Client: My target is a DUF1871 family protein from Sphingomonas. Its mostly helical site mixes acidic, basic and greasy side chains. How can an antibody pair the charges while covering the nonpolar surface?
The target: MIPKLEAIKHLFLHEWDPIGVVEFPEAADEYDSYALRVFTALHSGATEQDIADYLTWLELDHMGLSVSSGRSEAIACKVIEIHASVPSA
The starting Fv: VH: EVQLEQSGAELMKPGASVKISCKATGYTFRMNVMEWIKQRPGHSLEWIGEINLFFNVTYYNEKVKGKVTFTADASSNTAYMQLSSLTSEDSAVYYCARDSGLTDYWGQGTTLTVSS VL: DIELTQSPATLSVTPGDSVSLSCRASQSVRHRLHWYQQKSHESPRLLIKYASTLVSGIPSRFSGSGSGTDFTLSINSVETEDFGVYFCQQDKPIRITFGGGTKLDIK

A model of the two together, with the target as the first chain:
């Protein structure tokens, strides 16, 4: 278990959750690949804006949603907070 | 329509290096992940690693670290895999595959033969 | 790594037979198990995603079931075009792994 990665997974499922799958236990890993790629990107120097842009792209392309004002930025801010405060290992 | 077109077969000598290309059309190349997979004759598929084109980040299977380098050219929608210090164990078919949540589209494969 | 064990290694059948192919994971992958068909001299083709969802354009004689560690690909009434090798694949984050394959041969 990697605490920082698990925190990002938790954030994505419980706070981001743009398609509303949190109530379905069988879909609990729906966002895990996105969380992992964000986790890896943080260690390669990705910025808060990079994270926000990625989340917006996922909503538009993978989920077929309209661009939502402010959601990606709010979640990206919390990703950066996790990166700063939660151990990688 | 998504298409991945790989470069042609390569015949190489041990110790050389080779660069295999994968040209993508029909989707937004620079926003997606490209996977690379190896298949030796009579063996299963083996994941080599990925390049995340959105973040410009690579991730390699530990079994191939130091052997393989992924790069990409967004202006030509082309991903590359370079193999170095070739041995007969590198003789295989190599595939690129798009990952948009799962590996849904595969290139036609590039056959590499390393002969002593 | 998560190991995927496929059985049997080879099935010899006559067109029209119905078959089931097994894939067993060394730890739970929930529903993140996908099935591919690879015919001779071709790249793999995705058949079933997320254990049981048939990919658009794949004939309805193919179906998938299972979750956790035990998964099955079924083919009702095998056709001559179905012979080839079938692989299972898991993509639980970080590492993609593949099963060893089941070769479906004409009897």
């Amino acid at each position: 278990m990697i605490p920082k990665l698990e925190a990002i997974k938790h954030l994505f499922l419980h706070e981001w959750d743009p398609i509303g799958v949190v109530e379905f236990p069988e879909a609990a890993d729906e966002y895990d690949s996105y969380a992992l790629r964000v986790f890896t990107a943080l260690h390669s120097g990705a910025t808060e804006q990079d994270i926000a842009d990625y989340l917006t792209w996922l909503e538009l392309d993978h989920m077929g949603l309209s661009v939502s004002s402010g959601r990606s930025e709010a979640i990206a801010c919390k990703v950066i907070e996790i990166h700063a405060s939660v151990p990688s290992a | 329509e998504v298409q991945l077109e790989q470069s042609g077969a390569e015949l190489m000598k041990p110790g050389a290096s080779v660069k295999i290309s994968c040209k993508a059309t029909g989707y937004t190349f620079r926003m997606n992940v490209m996977e690379w997979i190896k298949q030796r004759p009579g063996h299963s598929l083996e994941w080599i690693g990925e390049i995340n084109l959105f973040f410009n980040v690579t991730y390699y299977n530990e079994k191939v670290k130091g052997k393989v380098t992924f790069t990409a050219d967004a202006s030509s929608n082309t991903a590359y895999m370079q193999l170095s210090s070739l041995t007969s164990e590198d003789s295989a078919v190599y595939y690129c595959a798009r990952d948009s949540g799962l590996t849904d589209y595969w290139g036609q494969g590039t056959t590499l033969t390393v002969s002593s | 790594d998560i190991e995927l064990t496929q059985s049997p290694a080879t099935l010899s059948v006559t067109p029209g037979d119905s078959v089931s192919l097994s894939c067993r994971a060394s730890q739970s992958v929930r529903h993140r198990l996908h099935w591919y068909q690879q015919k001779s001299h071709e790249s793999p083709r995705l058949l079933i995603k997320y254990a049981s969802t048939l990919v658009s354009g794949i004939p309805s004689r193919f179906s998938g079931s299972g979750s956790g560690t035990d998964f099955t690909l079924s083919i009702n009434s095998v056709e001559t075009e179905d012979f080839g090798v079938y692989f299972c694949q898991q993509d639980k984050p970080i590492r993609i792994t593949f099963g060893g394959g089941t070769k479906l041969d004409i009897k």

Consultant: Each mutation tests that balance. All structures and binding changes here are computed, and none is measured. Numbering is sequential along each chain.

Client: What about VH phenylalanine 55 to leucine?

Consultant: This CDR-H2 ring rests against target Ala41, Ala46, Asp50, Ile51 and Tyr54. The mutation is predicted to diminish binding sharply. No reliable pose emerges; perhaps leucine is too small to fill the patch in this arrangement.

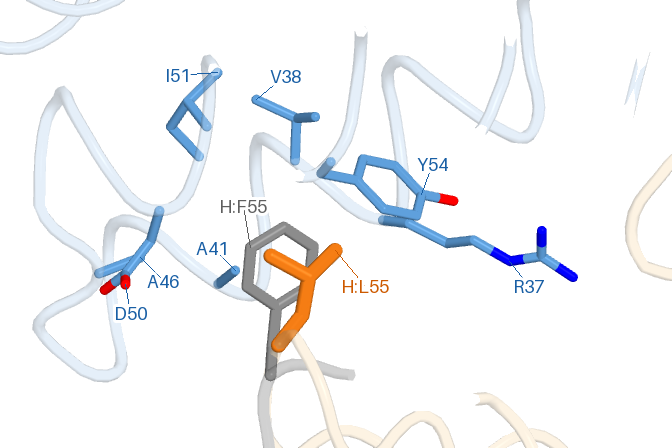
VH phenylalanine 55 to leucine near target Ala41, Ile51 and Tyr54, with the old side chain gray, the new orange and the target blue. Only one of the repeated predictions is pictured each time, with dashes for its possible hydrogen bonds; the text goes by what most predictions agree on, which may be fewer bonds.

Client: And VH asparagine 52 to leucine?

Consultant: Asn52 only grazes target Arg37. Leucine is predicted to diminish binding. Its placement is uncertain, but a greasy group may be unwelcome beside that charge.

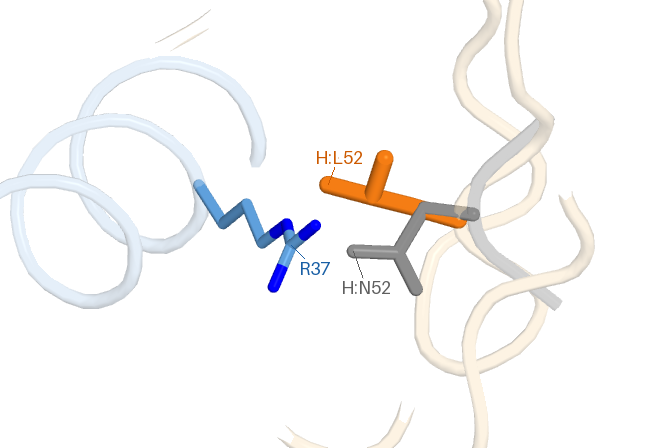
VH asparagine 52 to leucine, with target Arg37.

Client: Suppose we combine VH glutamate 50 to tyrosine, VH phenylalanine 54 to alanine and VL arginine 30 to isoleucine?

Consultant: Glu50 forms a salt bridge with target Arg37, Phe54 contacts target Asp53 and Tyr54, and Arg30 hydrogen-bonds to the target's Pro25 backbone. Together they are predicted to diminish binding greatly, leaving no trustworthy pose. Two charges and a ring vanish at once, so blame cannot be assigned.

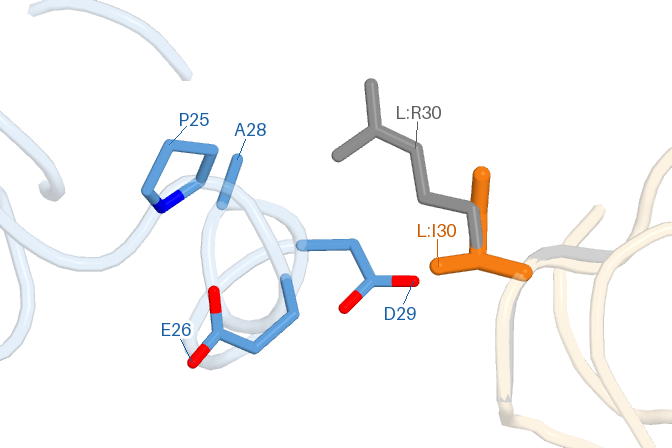
VL arginine 30 to isoleucine, laid onto the earlier pose, near target Pro25 and Asp29.

Client: What of VH aspartate 99 to glutamate?

Consultant: Asp99, in CDR-H3, also pairs with target Arg37. Glutamate is predicted to boost binding, making this the current lead. The salt bridge persists, and VL His31 gains contact with target Ala27. The extra methylene may let the charges meet more comfortably.

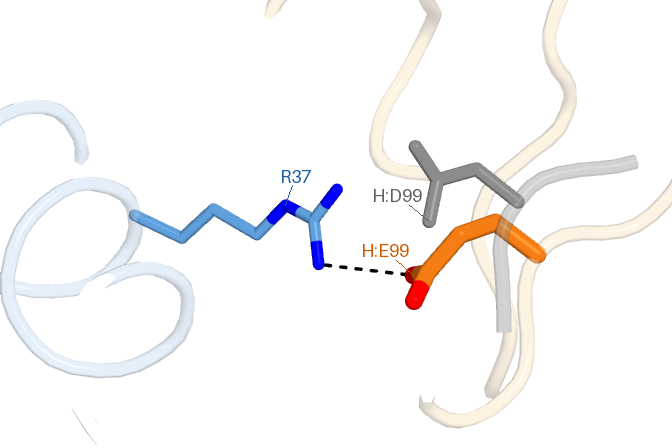
VH aspartate 99 to glutamate, with target Arg37.

Client: How about VL arginine 32 to histidine?

Consultant: Arg32, in CDR-L1, lies against target Asp29. Predicted binding is essentially unchanged, so arginine stays. His32 hydrogen-bonds to Asp29, and VL His31 to target Glu30, perhaps offsetting the lost charge.

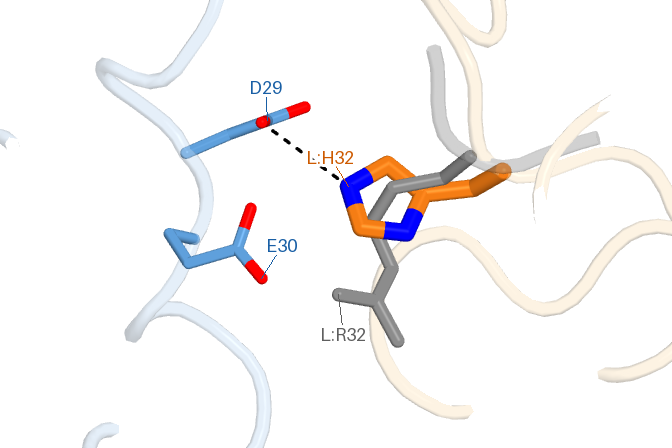
VL arginine 32 to histidine, with target Asp29 and Glu30.

Client: Take VH glycine 101 to tyrosine, VL histidine 31 to glutamate and VL isoleucine 94 to valine together.

Consultant: Gly101 brushes target Tyr34 and His62. His31 touches target Ala27 and bonds to the Glu26 backbone, while Ile94 meets target Leu36. The set is predicted to diminish binding severely. Without a dependable pose, crowding, acid repulsion and lost packing all remain possible causes.

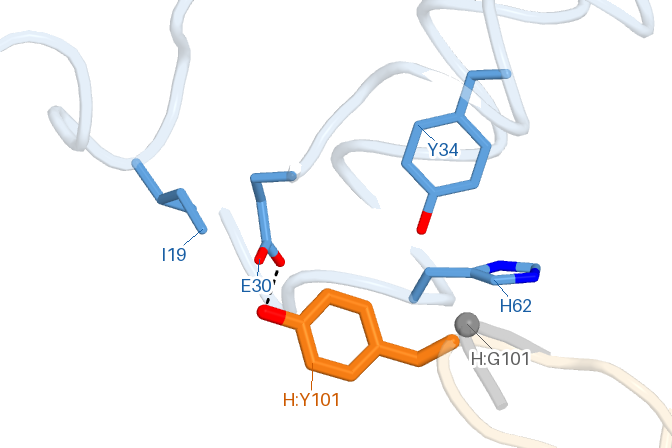
VH glycine 101 to tyrosine, near target Glu30, Tyr34 and His62.

Client: And VH valine 57 to lysine, VH glycine 101 to glutamate and VL arginine 32 to histidine?

Consultant: Val57 contacts target Thr40, Gly101 skims target Tyr34 and His62, and Arg32 meets target Asp29. This variant is predicted to diminish binding steeply, with no settled pose. Histidine alone is tolerated, so suspicion falls on the two new charges.

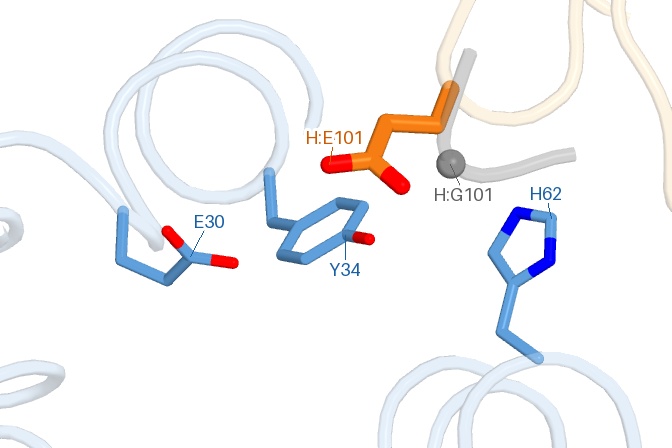
VH glycine 101 to glutamate, near target Glu30, Tyr34 and His62.

Client: What does VH phenylalanine 55 to leucine do alongside VH Glu99?

Consultant: The ring still covers the target patch around Ala41, Ile51 and Tyr54. Replacing it is again predicted to diminish binding sharply. The pose is unresolved, and Glu99 apparently cannot compensate.

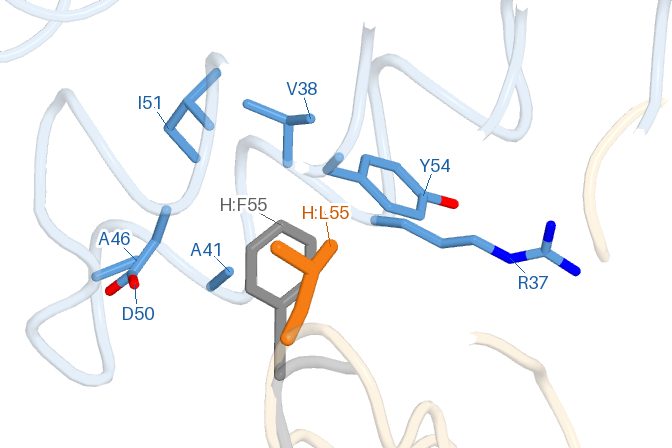
VH phenylalanine 55 to leucine, near target Ala41, Ile51 and Tyr54.

Client: What about VH glutamate 99 to asparagine?

Consultant: Glu99 holds a salt bridge to target Arg37. The amide is predicted to diminish binding greatly. Asn99 hardly reaches Arg37, and although VH Ser100 gains a backbone hydrogen bond with target His62, VH Thr28 and Met31 lose interactions with target Trp57. Since both acids fare better, charge probably matters here.

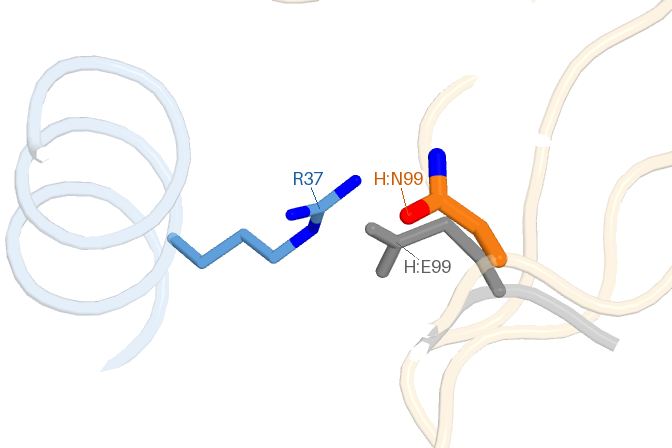
VH glutamate 99 to asparagine, with target Arg37.

Client: And VH methionine 31 to lysine?

Consultant: Met31, in CDR-H1, leans on target Trp57 and makes a backbone hydrogen bond with it. Lysine is predicted to boost binding and joins Glu99 in the current lead. Both interactions survive and VH Phe54 now reaches Trp57, though VL His31 loses target Glu26 and Ala27. Lysine's hydrocarbon stem may stand in for methionine while its charge suits an acidic target.

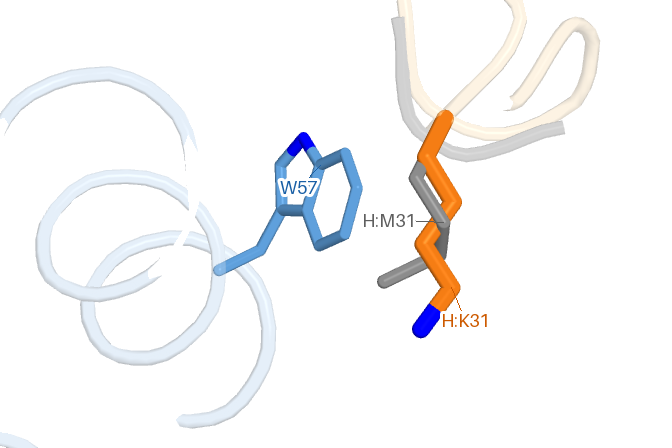
VH methionine 31 to lysine, with target Trp57.

Client: Consider VH glutamate 50 to aspartate, VH serine 100 to threonine and VL arginine 30 to lysine.

Consultant: Glu50 pairs with target Arg37, Ser100 grazes target Asp61 and His62, and Arg30 contacts target Asp29 and the Pro25 backbone. Though conservative, the trio is predicted to diminish binding heavily. Asp50 keeps its bridge, Thr100 grazes only Asp61, and Lys30 pairs with Asp29 and bonds to the target's Glu26 backbone. VH Lys31 loses its hydrogen bond to target Trp57, but these contacts hardly explain so large a drop.

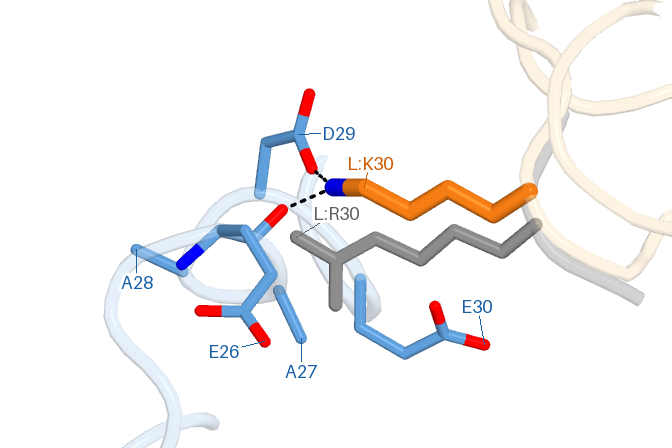
VL arginine 30 to lysine, with the old binder laid onto the new pose, near target Glu26 and Asp29.

Client: And VH phenylalanine 55 to leucine with VH Lys31 present?

Consultant: Phe55 still spans target Ala41, Ala46, Asp50, Ile51 and Tyr54. The swap is predicted to diminish binding. The pose shifts: Leu55 trades Ala46 and Asp50 for target Arg37 and Val38, and VH Tyr59 engages Arg37. However, VH Glu35 loses its bridge to Arg37, and Lys31 its packing against target Trp57, which may outweigh the gains.

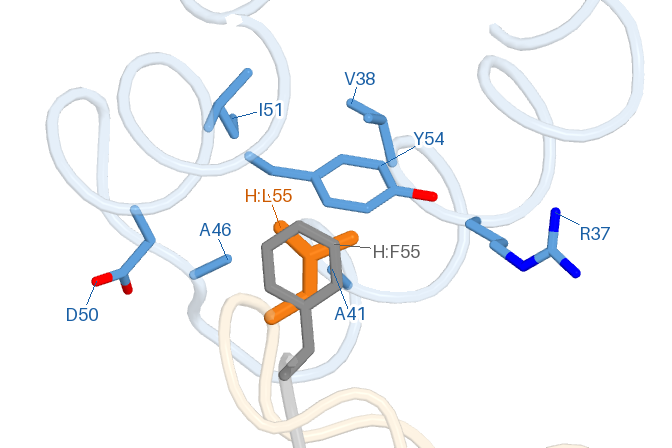
VH phenylalanine 55 to leucine, near target Arg37, Val38 and Tyr54.

Client: What about VH phenylalanine 54 to methionine?

Consultant: Phe54 lies against target Asp53, Tyr54 and Trp57. Methionine is predicted to diminish binding substantially. It keeps the first two but misses Trp57, suggesting that a flexible chain covers the indole poorly.

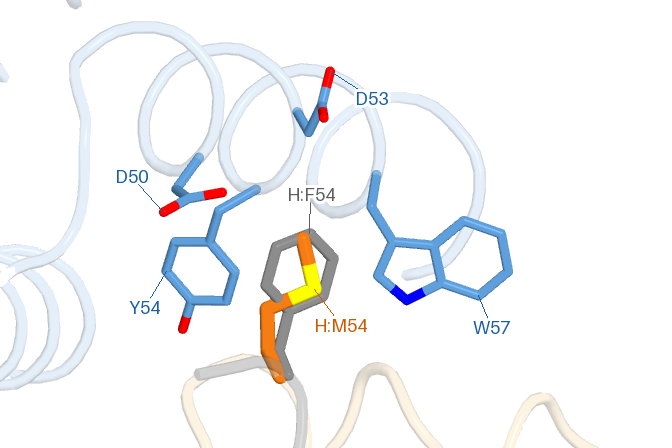
VH phenylalanine 54 to methionine, with target Asp53, Tyr54 and Trp57.

Client: What if we combine VH phenylalanine 54 to isoleucine, VH phenylalanine 55 to leucine and VL arginine 32 to lysine?

Consultant: The rings cover the target from Ala41 to Trp57, while Arg32 now only skims target Asp29 and Glu30. This combination is predicted to boost binding greatly, and all three enter the current lead.

In a shifted pose, Ile54 retains target Asp53, Tyr54 and Trp57, while Leu55 gives up Ala46 and adds Arg37 and Val38. Lys32 rests on Glu30 and bonds to its backbone. VH Asn32 and Val33 take over Trp57 from Lys31. Two compact side chains may seat the loop better, but no single mutation can claim the credit.

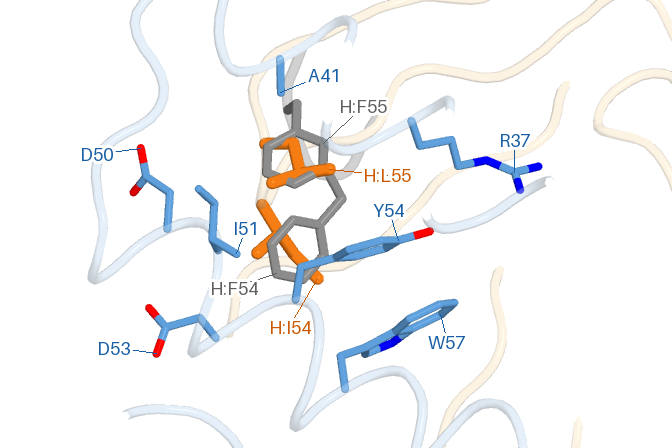
VH phenylalanine 54 to isoleucine and phenylalanine 55 to leucine, near target Arg37, Tyr54 and Trp57.

Client: And VH threonine 103 to asparagine?

Consultant: Thr103 has no lasting target contact. Predicted binding holds level, and threonine stays. Asparagine makes no steady contact either, which probably explains the indifference.

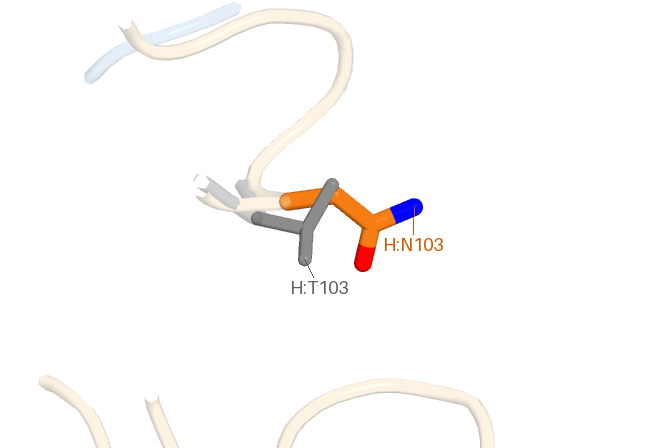
VH threonine 103 to asparagine, with no target residue close enough to draw.

Client: How about VH glycine 101 to asparagine?

Consultant: Gly101 now makes a backbone hydrogen bond with target Asp61. The mutation is predicted to leave binding much the same and is not kept. The bond persists, presumably because it needs no particular side chain, and VL Lys49 gains one to target His62.

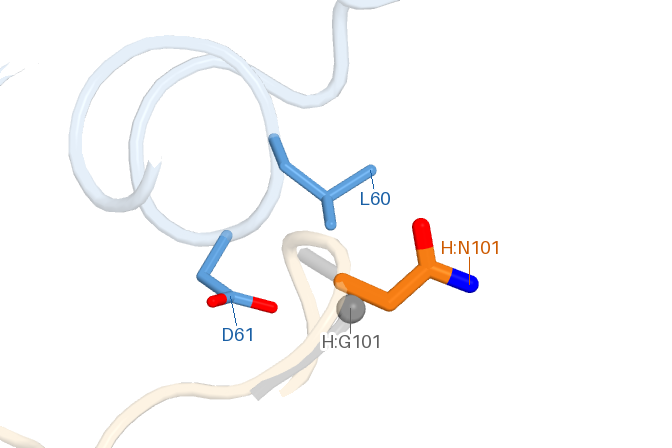
VH glycine 101 to asparagine, with target Leu60 and Asp61.

Client: And VH serine 100 to alanine?

Consultant: Ser100 only brushes target Asp61. Removing its hydroxyl is predicted to diminish binding sharply. Ala100 grazes target Trp57 and Asp61, while VH Asn32 loses packing against Trp57, and VH Tyr59 and Gly101 lose hydrogen bonds to target Thr40 and Asp61. Serine may support the loop's shape.

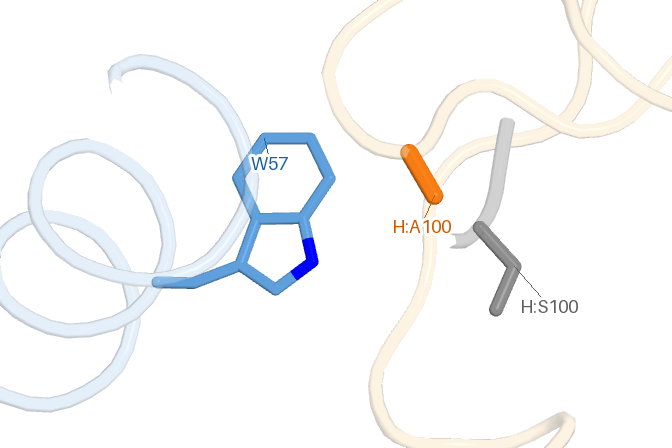
VH serine 100 to alanine, with the old binder laid onto the new pose, near target Trp57.

Client: Which design comes out best?

Consultant: The one carrying VH Lys31, Ile54, Leu55 and Glu99 with VL Lys32. It has a confidently modelled interface and is predicted to bind far better than the start.
Its sequence: VH: EVQLEQSGAELMKPGASVKISCKATGYTFRKNVMEWIKQRPGHSLEWIGEINLILNVTYYNEKVKGKVTFTADASSNTAYMQLSSLTSEDSAVYYCARESGLTDYWGQGTTLTVSS VL: DIELTQSPATLSVTPGDSVSLSCRASQSVRHKLHWYQQKSHESPRLLIKYASTLVSGIPSRFSGSGSGTDFTLSINSVETEDFGVYFCQQDKPIRITFGGGTKLDIK

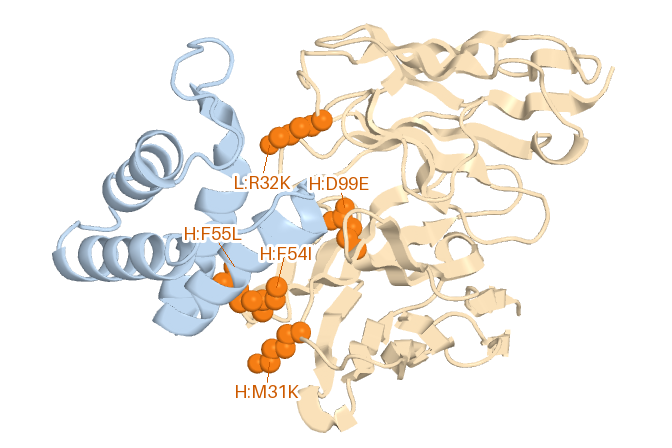
The final complex, with the target pale blue, the binder pale orange and side chains that differ from the start as orange spheres.

Client: So what does this target want?

Consultant: The predictions favor nonpolar side chains at VH 54 and 55, covering target Ala41, Ile51, Tyr54 and Trp57, with VH Asn32 and Val33 also against Trp57. Isoleucine and leucine succeed together alongside VL Lys32, whereas leucine alone does not.

They favor an acid facing target Arg37, supplied by VH Glu50, and glutamate at VH 99, which ends up bonding to target His62. Basic residues suit the target's acids: VL Arg30 and Lys92 at Asp29, VL Arg30 at Glu30, and VH Arg30 at Asp61. VH Tyr59 hydrogen-bonds to target Thr40, and the CDR-H3 backbone to Asp61.

They disfavor leucine at VH 52, methionine at VH 54, asparagine at VH 99 and alanine at VH 100. Even a residue with little direct contact may be holding the interface together.